Mutating a nanobody against a PD-(D/E)XK nuclease superfamily protein

The target is a PD-(D/E)XK nuclease superfamily protein from Halanaerobium.

Target sequence: MTEAEMVKICYDKFKVNNNYKNIIREVPFLSRSIDMVLVTHKNEIVSIEFKLKNWKQAIKQALDHKNGADRAYICMPEPPTGFNKLFIEELKERGIGLIEFNPADDAINFIIEAEKNDNRWFPNINSLKDIVNRIANKKIFAI

Starting nanobody, numbered sequentially rather than by an antibody scheme: QVQLVESGGGLVQPGRSLRLSCAASGYTVAHRQLAWYRQAPGKQRELVASIWSSILIYYADSVKGRFTISRDNGKNTVYLQMNSLKPEDTAVYYCNVNNNKYWGQGTQVTVSS

Predicted structure:
Amino acid sequence: MTEAEMVKICYDKFKVNNNYKNIIREVPFLSRSIDMVLVTHKNEIVSIEFKLKNWKQAIKQALDHKNGADRAYICMPEPPTGFNKLFIEELKERGIGLIEFNPADDAINFIIEAEKNDNRWFPNINSLKDIVNRIANKKIFAI
Amino acid sequence: QVQLVESGGGLVQPGRSLRLSCAASGYTVAHRQLAWYRQAPGKQRELVASIWSSILIYYADSVKGRFTISRDNGKNTVYLQMNSLKPEDTAVYYCNVNNNKYWGQGTQVTVSS
Repeated sequence: MTEAEMVKICYDKFKVNNNYKNIIREVPFLSRSIDMVLVTHKNEIVSIEFKLKNWKQAIKQALDHKNGADRAYICMPEPPTGFNKLFIEELKERGIGLIEFNPADDAINFIIEAEKNDNRWFPNINSLKDIVNRIANKKIFAI
Repeated sequence: QVQLVESGGGLVQPGRSLRLSCAASGYTVAHRQLAWYRQAPGKQRELVASIWSSILIYYADSVKGRFTISRDNGKNTVYLQMNSLKPEDTAVYYCNVNNNKYWGQGTQVTVSS
């Protein structure tokens, strides 16, 4: 299974349940692209970074997302030996959420809730909100 | 093998409450996407409520403020609390988990005088 295949499966599953106002893939932010953004019914911006194995890089990217997003998640399949203890400790320390993807039944599990960002990067939060709103209002197709 | 068994439906007068239950076996409801759908006679099945996480919850406009989706992980059970029931809530209610992958058989709710 490739990372792109996992992103598509998760995107399709999120689309069927109306649990958000908007869902957008490949959102440009800070010279990079956020894999997926959800806009909640309470107008919170939720970012999701997808990785198959490299949890250190996933945390680095999710920390970049926290410059603009209200909440940041990482989505990964669980390794056979379970998630690395250091990974879990880093997620909880930094307030980053964890979504487990189960490739056997394509289940998506929110196993660690992301904490709301304390707005220490307020100008970046406004910038990401502006980008997301422009994409949603223009009705452009998701990548 | 995954089994979902709904209960708690029945005939009730308008303004009353019911709590639907969906007991799961072979499938853990904790942390999972959960949903309730309903289908009235002559209509298409519609999403009533769904939950992914504490921040990703949906209610149809027709039930907002009256219905509450929840779970009890200890009992491996999904609930739909239905308050202030109206005749238009009459339908077969279906428990659904894993985004339309696993379905219960449905329980009839009838709201009439």

All structures and effects on binding here come from a model's predictions, not from measurement.

The first trial mutates the binder's Arg32 to Lys, in CDR1. The way I read the prediction, this is a gain for binding. Arginine forms a salt bridge with target Asp105 and a hydrogen bond to target Asn109. Lysine gives these up and rests against target Ala107 and Asn109, while binder Tyr27 picks up a hydrogen bond to Asp105. The salt bridge may be dispensable because the aspartate finds another partner. This variant becomes the baseline, the design on which the next mutation is made.

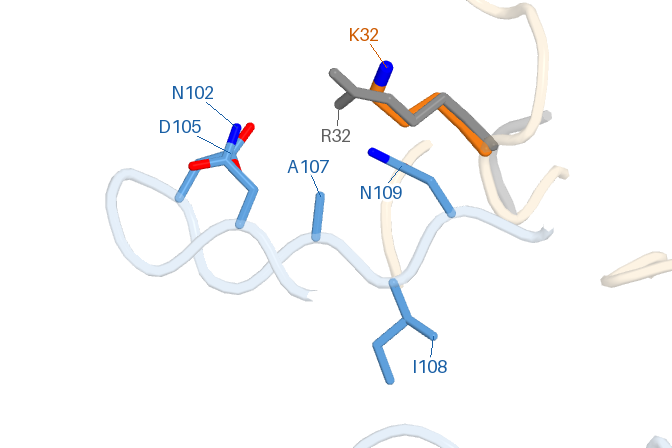
Arg32 to Lys, with the old side chain gray, the new one orange, and target residues including Asp105, Ala107 and Asn109 blue. Dashes in these pictures mark polar contacts in a single prediction; some don't hold up in repeat predictions, and the text doesn't count them.

Trial 2 changes binder Trp52 to Glu, in CDR2. With this mutation engineered in, the target is predicted to find the nanobody a tighter partner. Tryptophan lies against target Lys13, Phe14, Asn19, Ile108 and Phe110 and hydrogen-bonds to Asn19. Glutamate covers less surface, but stays against Phe14 and Phe110 and bonds to target Tyr20. A carboxylate pairs well with a tyrosine hydroxyl, which may outweigh the lost bulk. Glu52 joins the baseline.

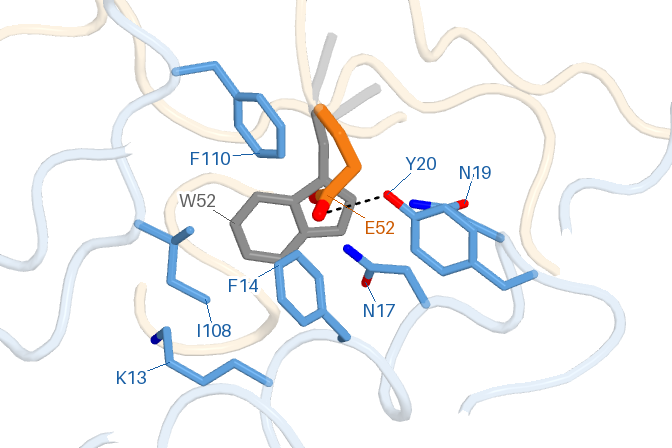
Trp52 to Glu, among target residues including Phe14, Asn19, Tyr20 and Phe110.

Trial 3 takes binder Ser54 to Lys, also in CDR2. On a quick pass, the prediction is that this hurts binding. Serine hydrogen-bonds to target Glu113 through its backbone and its side chain, whereas lysine keeps only the backbone bond. A positive charge near a glutamate looks attractive, but the short hydroxyl probably fits the spacing better. The baseline keeps Ser54.

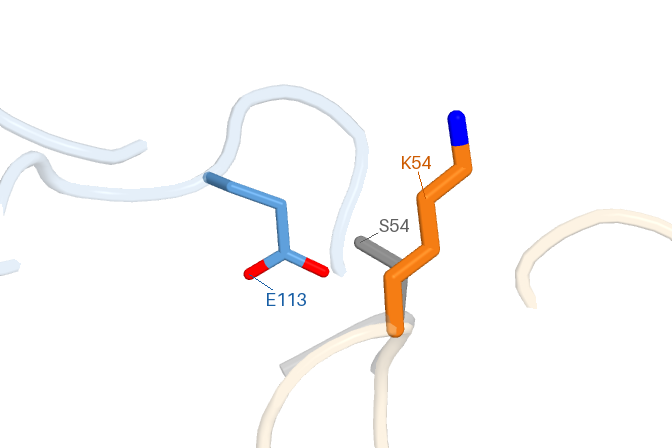
Ser54 to Lys, beside target Glu113.

Trial 4 mutates binder Asn98 to Glu, in CDR3. By the model's reckoning, the variant is a far weaker binder than the baseline. Asparagine hydrogen-bonds to target Lys13 and the backbone of target Asp105, and leans on Ala107. The model cannot place the variant reliably, so its contacts are unknown. A longer, negative side chain that cannot donate a hydrogen bond plausibly sits badly beside Asp105. Asn98 stays.

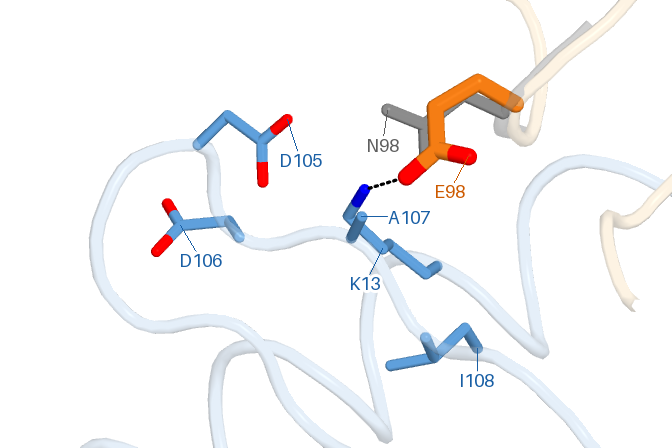
Asn98 to Glu, with target Lys13 and Asp105 through Ile108.

Trial 5 changes binder Tyr102 to Asn, in CDR3. Given this mutation, the model expects greatly diminished binding. Tyrosine only grazes target Asp105, and the variant has no dependable predicted pose, so the contacts do not explain the loss. The ring may support the nanobody's own loop. The baseline is unchanged.

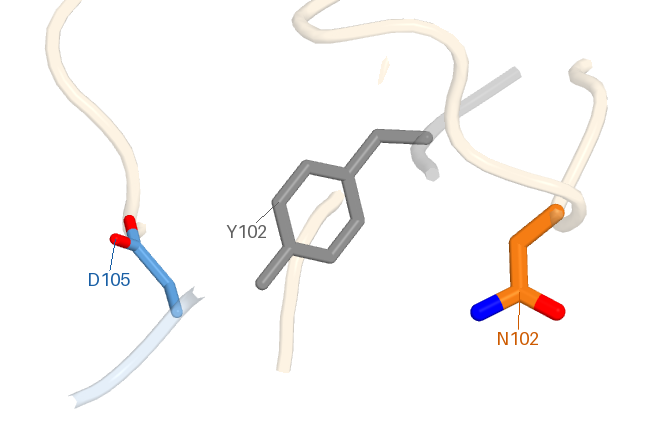
Tyr102 to Asn near target Asp105, with the variant laid onto the earlier design's pose.

Trial 6 takes binder Ser50 to Pro, in CDR2. As I see it, this is a large predicted loss for binding. Serine hydrogen-bonds to target Asn19, while proline merely rests against it. Binder Tyr27, His31 and Glu52 also lose bonds to target Asp105, Phe110 and Tyr20, respectively. Proline has no hydroxyl and constrains the backbone, which could disturb the fit well beyond its own position. Ser50 is retained.

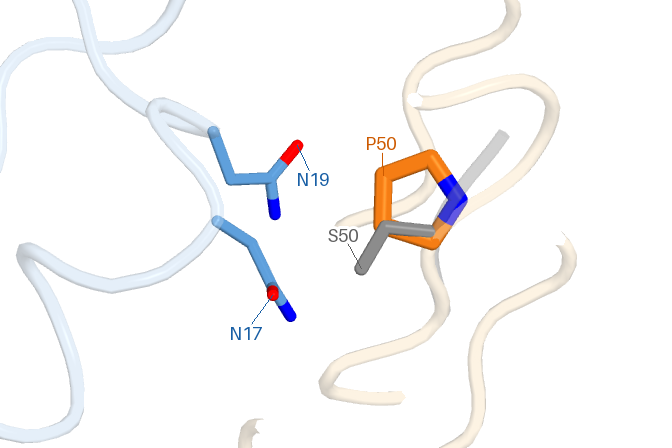
Ser50 to Pro, beside target Asn17 and Asn19.

Trial 7 combines binder Tyr27 to Ile in CDR1, Ser53 to Asn in CDR2 and Asn99 to Asp in CDR3. With these built in, the target is expected to find the nanobody a much looser partner. In the baseline, Tyr27 bonds to target Asp105, Ser53 touches target Phe110 and bonds to Glu113, and Asn99 bonds to the backbone of target Lys13. The variant's placement is uncertain. Isoleucine and aspartate side chains cannot donate hydrogen bonds, which may matter, but no single mutation can be blamed. None is kept.

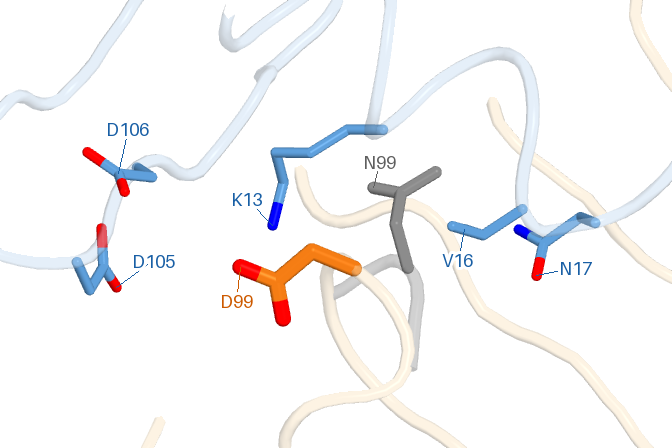
Asn99 to Asp near target Lys13, Val16 and Asn17, with the variant laid onto the earlier design's pose.

Trial 8 mutates binder Tyr58 to Arg, in CDR2. At a glance, this seems to hurt modelled binding badly. Tyrosine lies against target Asn19 and His41. Arginine keeps those contacts and adds hydrogen bonds to the backbone of target Asn17 and Asn18, so the contacts do not account for the result. Fixing a flexible, charged side chain in place may cost more than its bonds repay. Tyr58 stays.

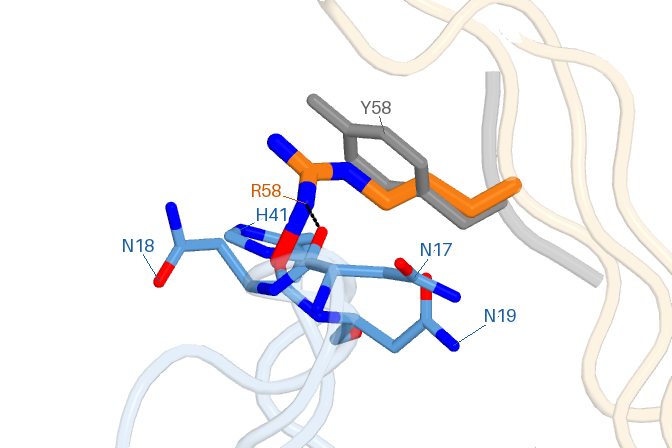
Tyr58 to Arg, with target Asn17, Asn18, Asn19 and His41.

Trial 9 changes binder Ile55 to Leu and Tyr58 to Asn in CDR2, along with Asn96 to Gln in CDR3. The model reckons this variant a far weaker binder than the baseline. Beforehand, Ile55 rests on target Arg71 and Glu113, Tyr58 meets target Asn19 and His41, and Asn96 just brushes target Asn17. Afterward, no trustworthy pose emerges. Losing the ring at position 58 would fit with the previous trial, though the effects cannot be separated. The set is discarded.

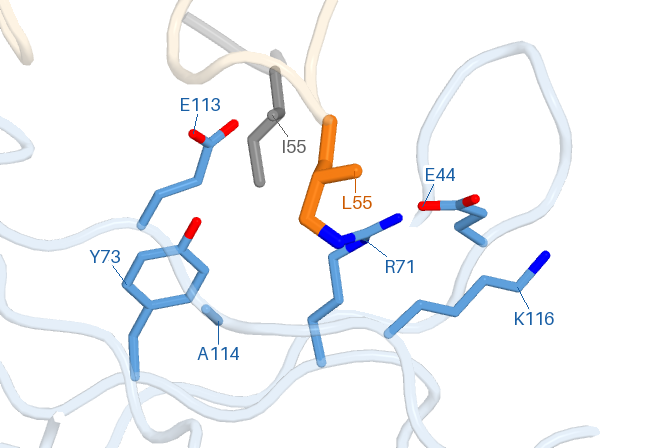
Ile55 to Leu, among target residues including Arg71, Tyr73 and Glu113.

Trial 10 takes binder Ser50 to Arg, in CDR2. Given arginine here, the model expects sharply diminished binding. It settles on no reliable arrangement to compare with serine's bond to target Asn19. Since proline also fares poorly, this position probably needs a side chain that is both small and able to hydrogen-bond. The baseline keeps serine.

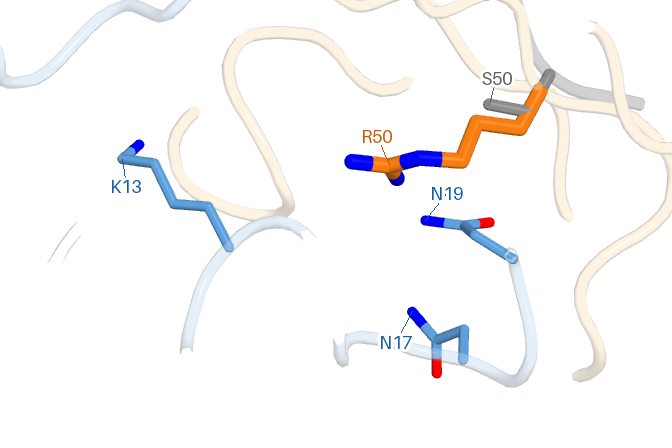
Ser50 to Arg, with target Lys13, Asn17 and Asn19.

Trial 11 mutates binder Leu56 to Phe, in CDR2. I read this as a predicted gain for binding. Leucine leans only on target Phe110, whereas phenylalanine also reaches target Tyr20, Thr40, Val46 and Tyr73. The binder's backbone at positions 50 and 56 now bonds to target Asn19. The larger ring appears to fill a mostly hydrophobic, aromatic patch that leucine leaves partly open. Phe56 enters the baseline.

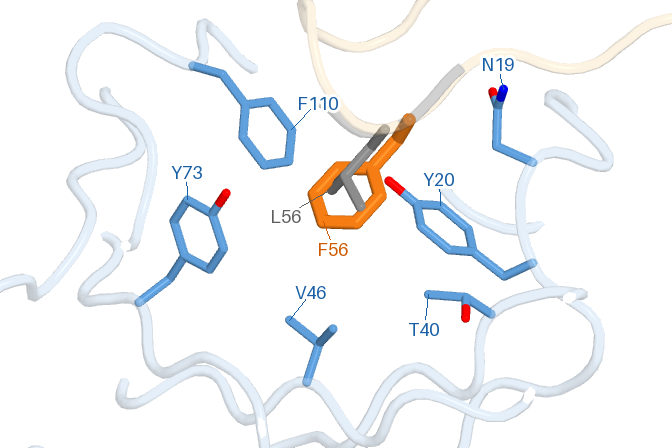
Leu56 to Phe, with target Asn19, Tyr20, Thr40, Val46, Tyr73 and Phe110.

Trial 12 combines binder Ile51 to Leu, Ile55 to Phe and Ile57 to Val, all in CDR2. With these engineered in, the target is predicted to find the nanobody a tighter partner. Phe55 lies against target Arg71 and Glu113, as isoleucine does, and Leu51 and Val57 only skim the target. Elsewhere, binder His31 gains contact with target Phe110, Lys32 bonds to target Asn109, and Gln33 bonds to the backbone of target Val16, although Lys32 and Tyr58 shed other contacts. An aromatic ring can stack well on arginine, but no mutation can be credited alone. All are carried forward.

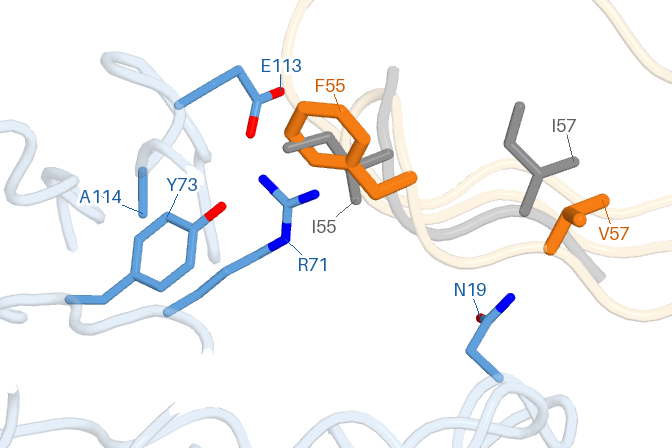
Ile55 to Phe and Ile57 to Val, with target residues including Asn19, Arg71 and Glu113.

Trial 13 changes binder Asn99 to Tyr, in CDR3. A quick look at the prediction says this hurts binding greatly. Tyrosine preserves asparagine's contacts with target Lys13 and Val16 and also reaches Ile108. However, binder Gln33 loses its hydrogen bonds to target Val16, Asn17 and Asn19, so the bulky ring may disrupt that polar network. Asn99 stays.

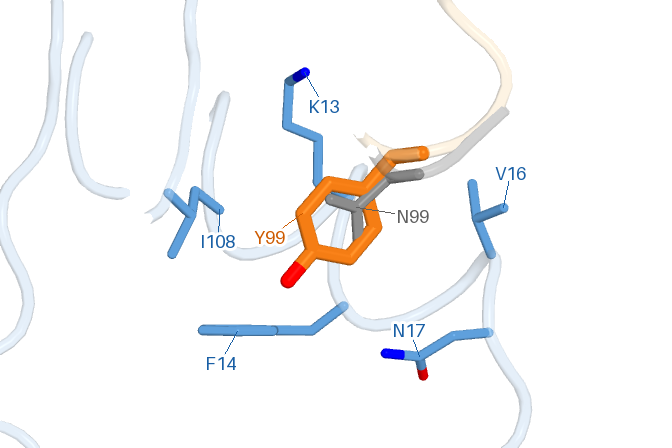
Asn99 to Tyr, with target Lys13, Phe14, Val16, Asn17 and Ile108.

Trial 14 takes binder Ala30 to Pro, in CDR1. By the model's estimate, this variant is a weaker binder than the baseline. Alanine scarcely meets target Asn109, and proline makes no consistent contact. Bonds from binder Gln33 to target Val16 and from binder Ser54 to target Glu113 disappear, perhaps because a stiffer loop shifts how the nanobody sits. Ala30 is retained.

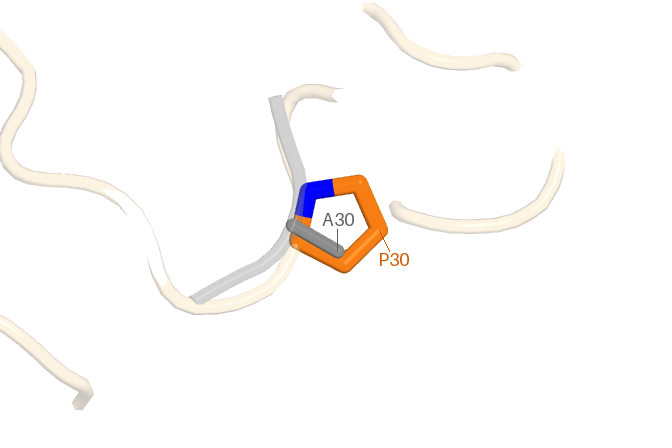
Ala30 to Pro, with no target residue close enough to be drawn.

Trial 15 mutates binder Leu51 to Phe, in CDR2. With this change, the model expects binding to be much diminished. Either side chain only brushes target Asn19, yet the contacts that binder His31, Lys32 and Gln33 gain in trial 12 are lost, while others return at Lys32 and Tyr58. The effect is probably indirect, with the ring crowding the nanobody's own structure. Leu51 stays.

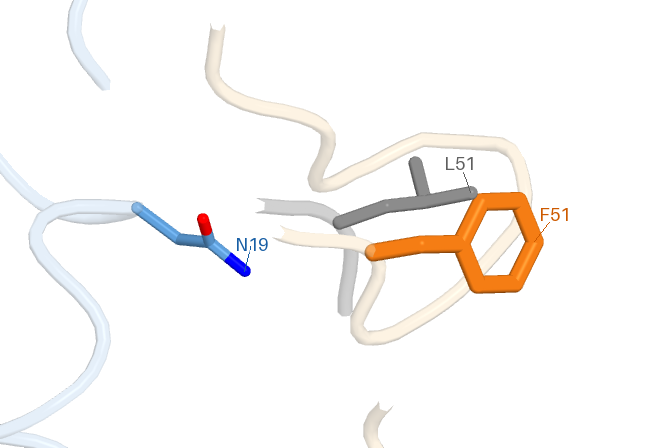
Leu51 to Phe, near target Asn19.

Trial 16 combines binder Tyr27 to Arg in CDR1 with Asn99 to Ser and Lys101 to Tyr in CDR3. The way I see it, this is a large computed loss for binding. Arg27 lacks tyrosine's hydrogen bond to target Asp105, while Ser99 keeps the contacts with target Lys13 and Val16, and Tyr101 rests on Asp105 as lysine does. Binder Gln33 trades its bonds to target Val16 and Asn17 for contacts with Lys13 and Ile108, and binder Lys32 loses its bond to target Asn109. These shifts may contribute, but the mutations cannot be judged separately. None is kept.

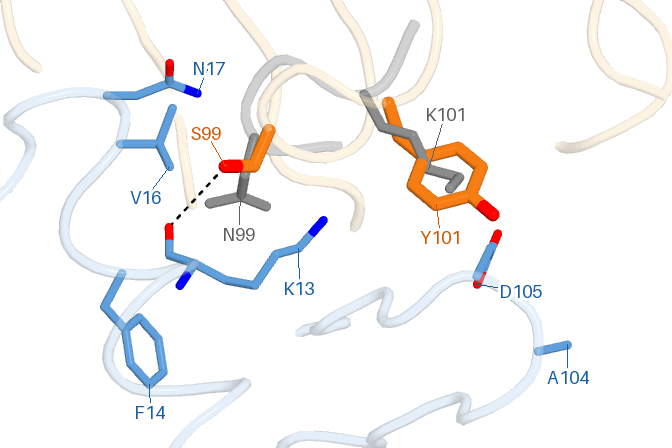
Asn99 to Ser and Lys101 to Tyr, with target residues including Lys13, Val16 and Asp105.

The best design overall is the baseline from trial 12, carrying Arg32 to Lys, Ile51 to Leu, Trp52 to Glu, Ile55 to Phe, Leu56 to Phe and Ile57 to Val. It is predicted to bind far better than the starting nanobody, and its interface is modelled with confidence.

Final sequence: QVQLVESGGGLVQPGRSLRLSCAASGYTVAHKQLAWYRQAPGKQRELVASLESSFFVYYADSVKGRFTISRDNGKNTVYLQMNSLKPEDTAVYYCNVNNNKYWGQGTQVTVSS

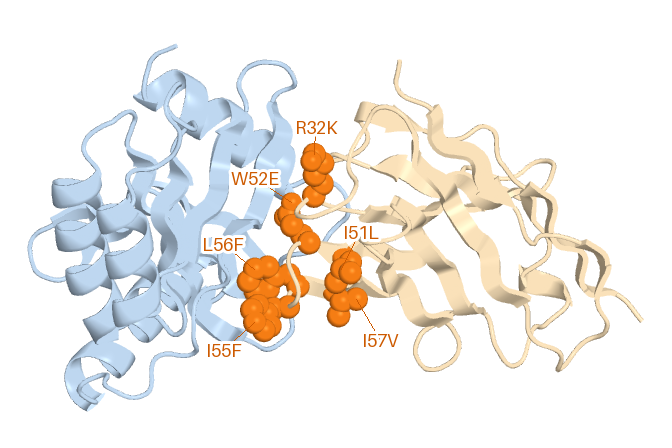
The whole final complex, with the target pale blue, the binder pale orange and the side chains that differ from the start as orange spheres.

Against this target, the predictions favor a binder whose CDR2 covers the aromatic patch around target Phe14, Tyr20 and Phe110. They prefer a phenylalanine at binder position 56 to fill it and a glutamate at 52 to bond with Tyr20. Binder His31 holds the backbone of target Phe110, and lysine is preferred to arginine at 32, beside target Asn109. Binder Phe55, against target Arg71, is supported only together with Leu51 and Val57.

Around that patch, the predictions favor compact, neutral hydrogen-bonding side chains on the binder: Ser50 for target Asn17 and Asn19, Ser54 for target Glu113, and Asn98 and Asn99 for target Lys13. They also favor keeping binder Tyr58 against target His41 and, less directly, preserving the bonds from binder Gln33 to target Val16, Asn17 and Asn19 and from binder Tyr27 to target Asp105.

In the binder, they argue against long charged side chains at 50, 54, 58 and 98, proline at 30 and 50, bulky rings at 51 and 99, and trading Tyr102 for a small polar residue. Added contacts do not always improve predicted binding, and a residue that hardly meets the target can still matter a great deal.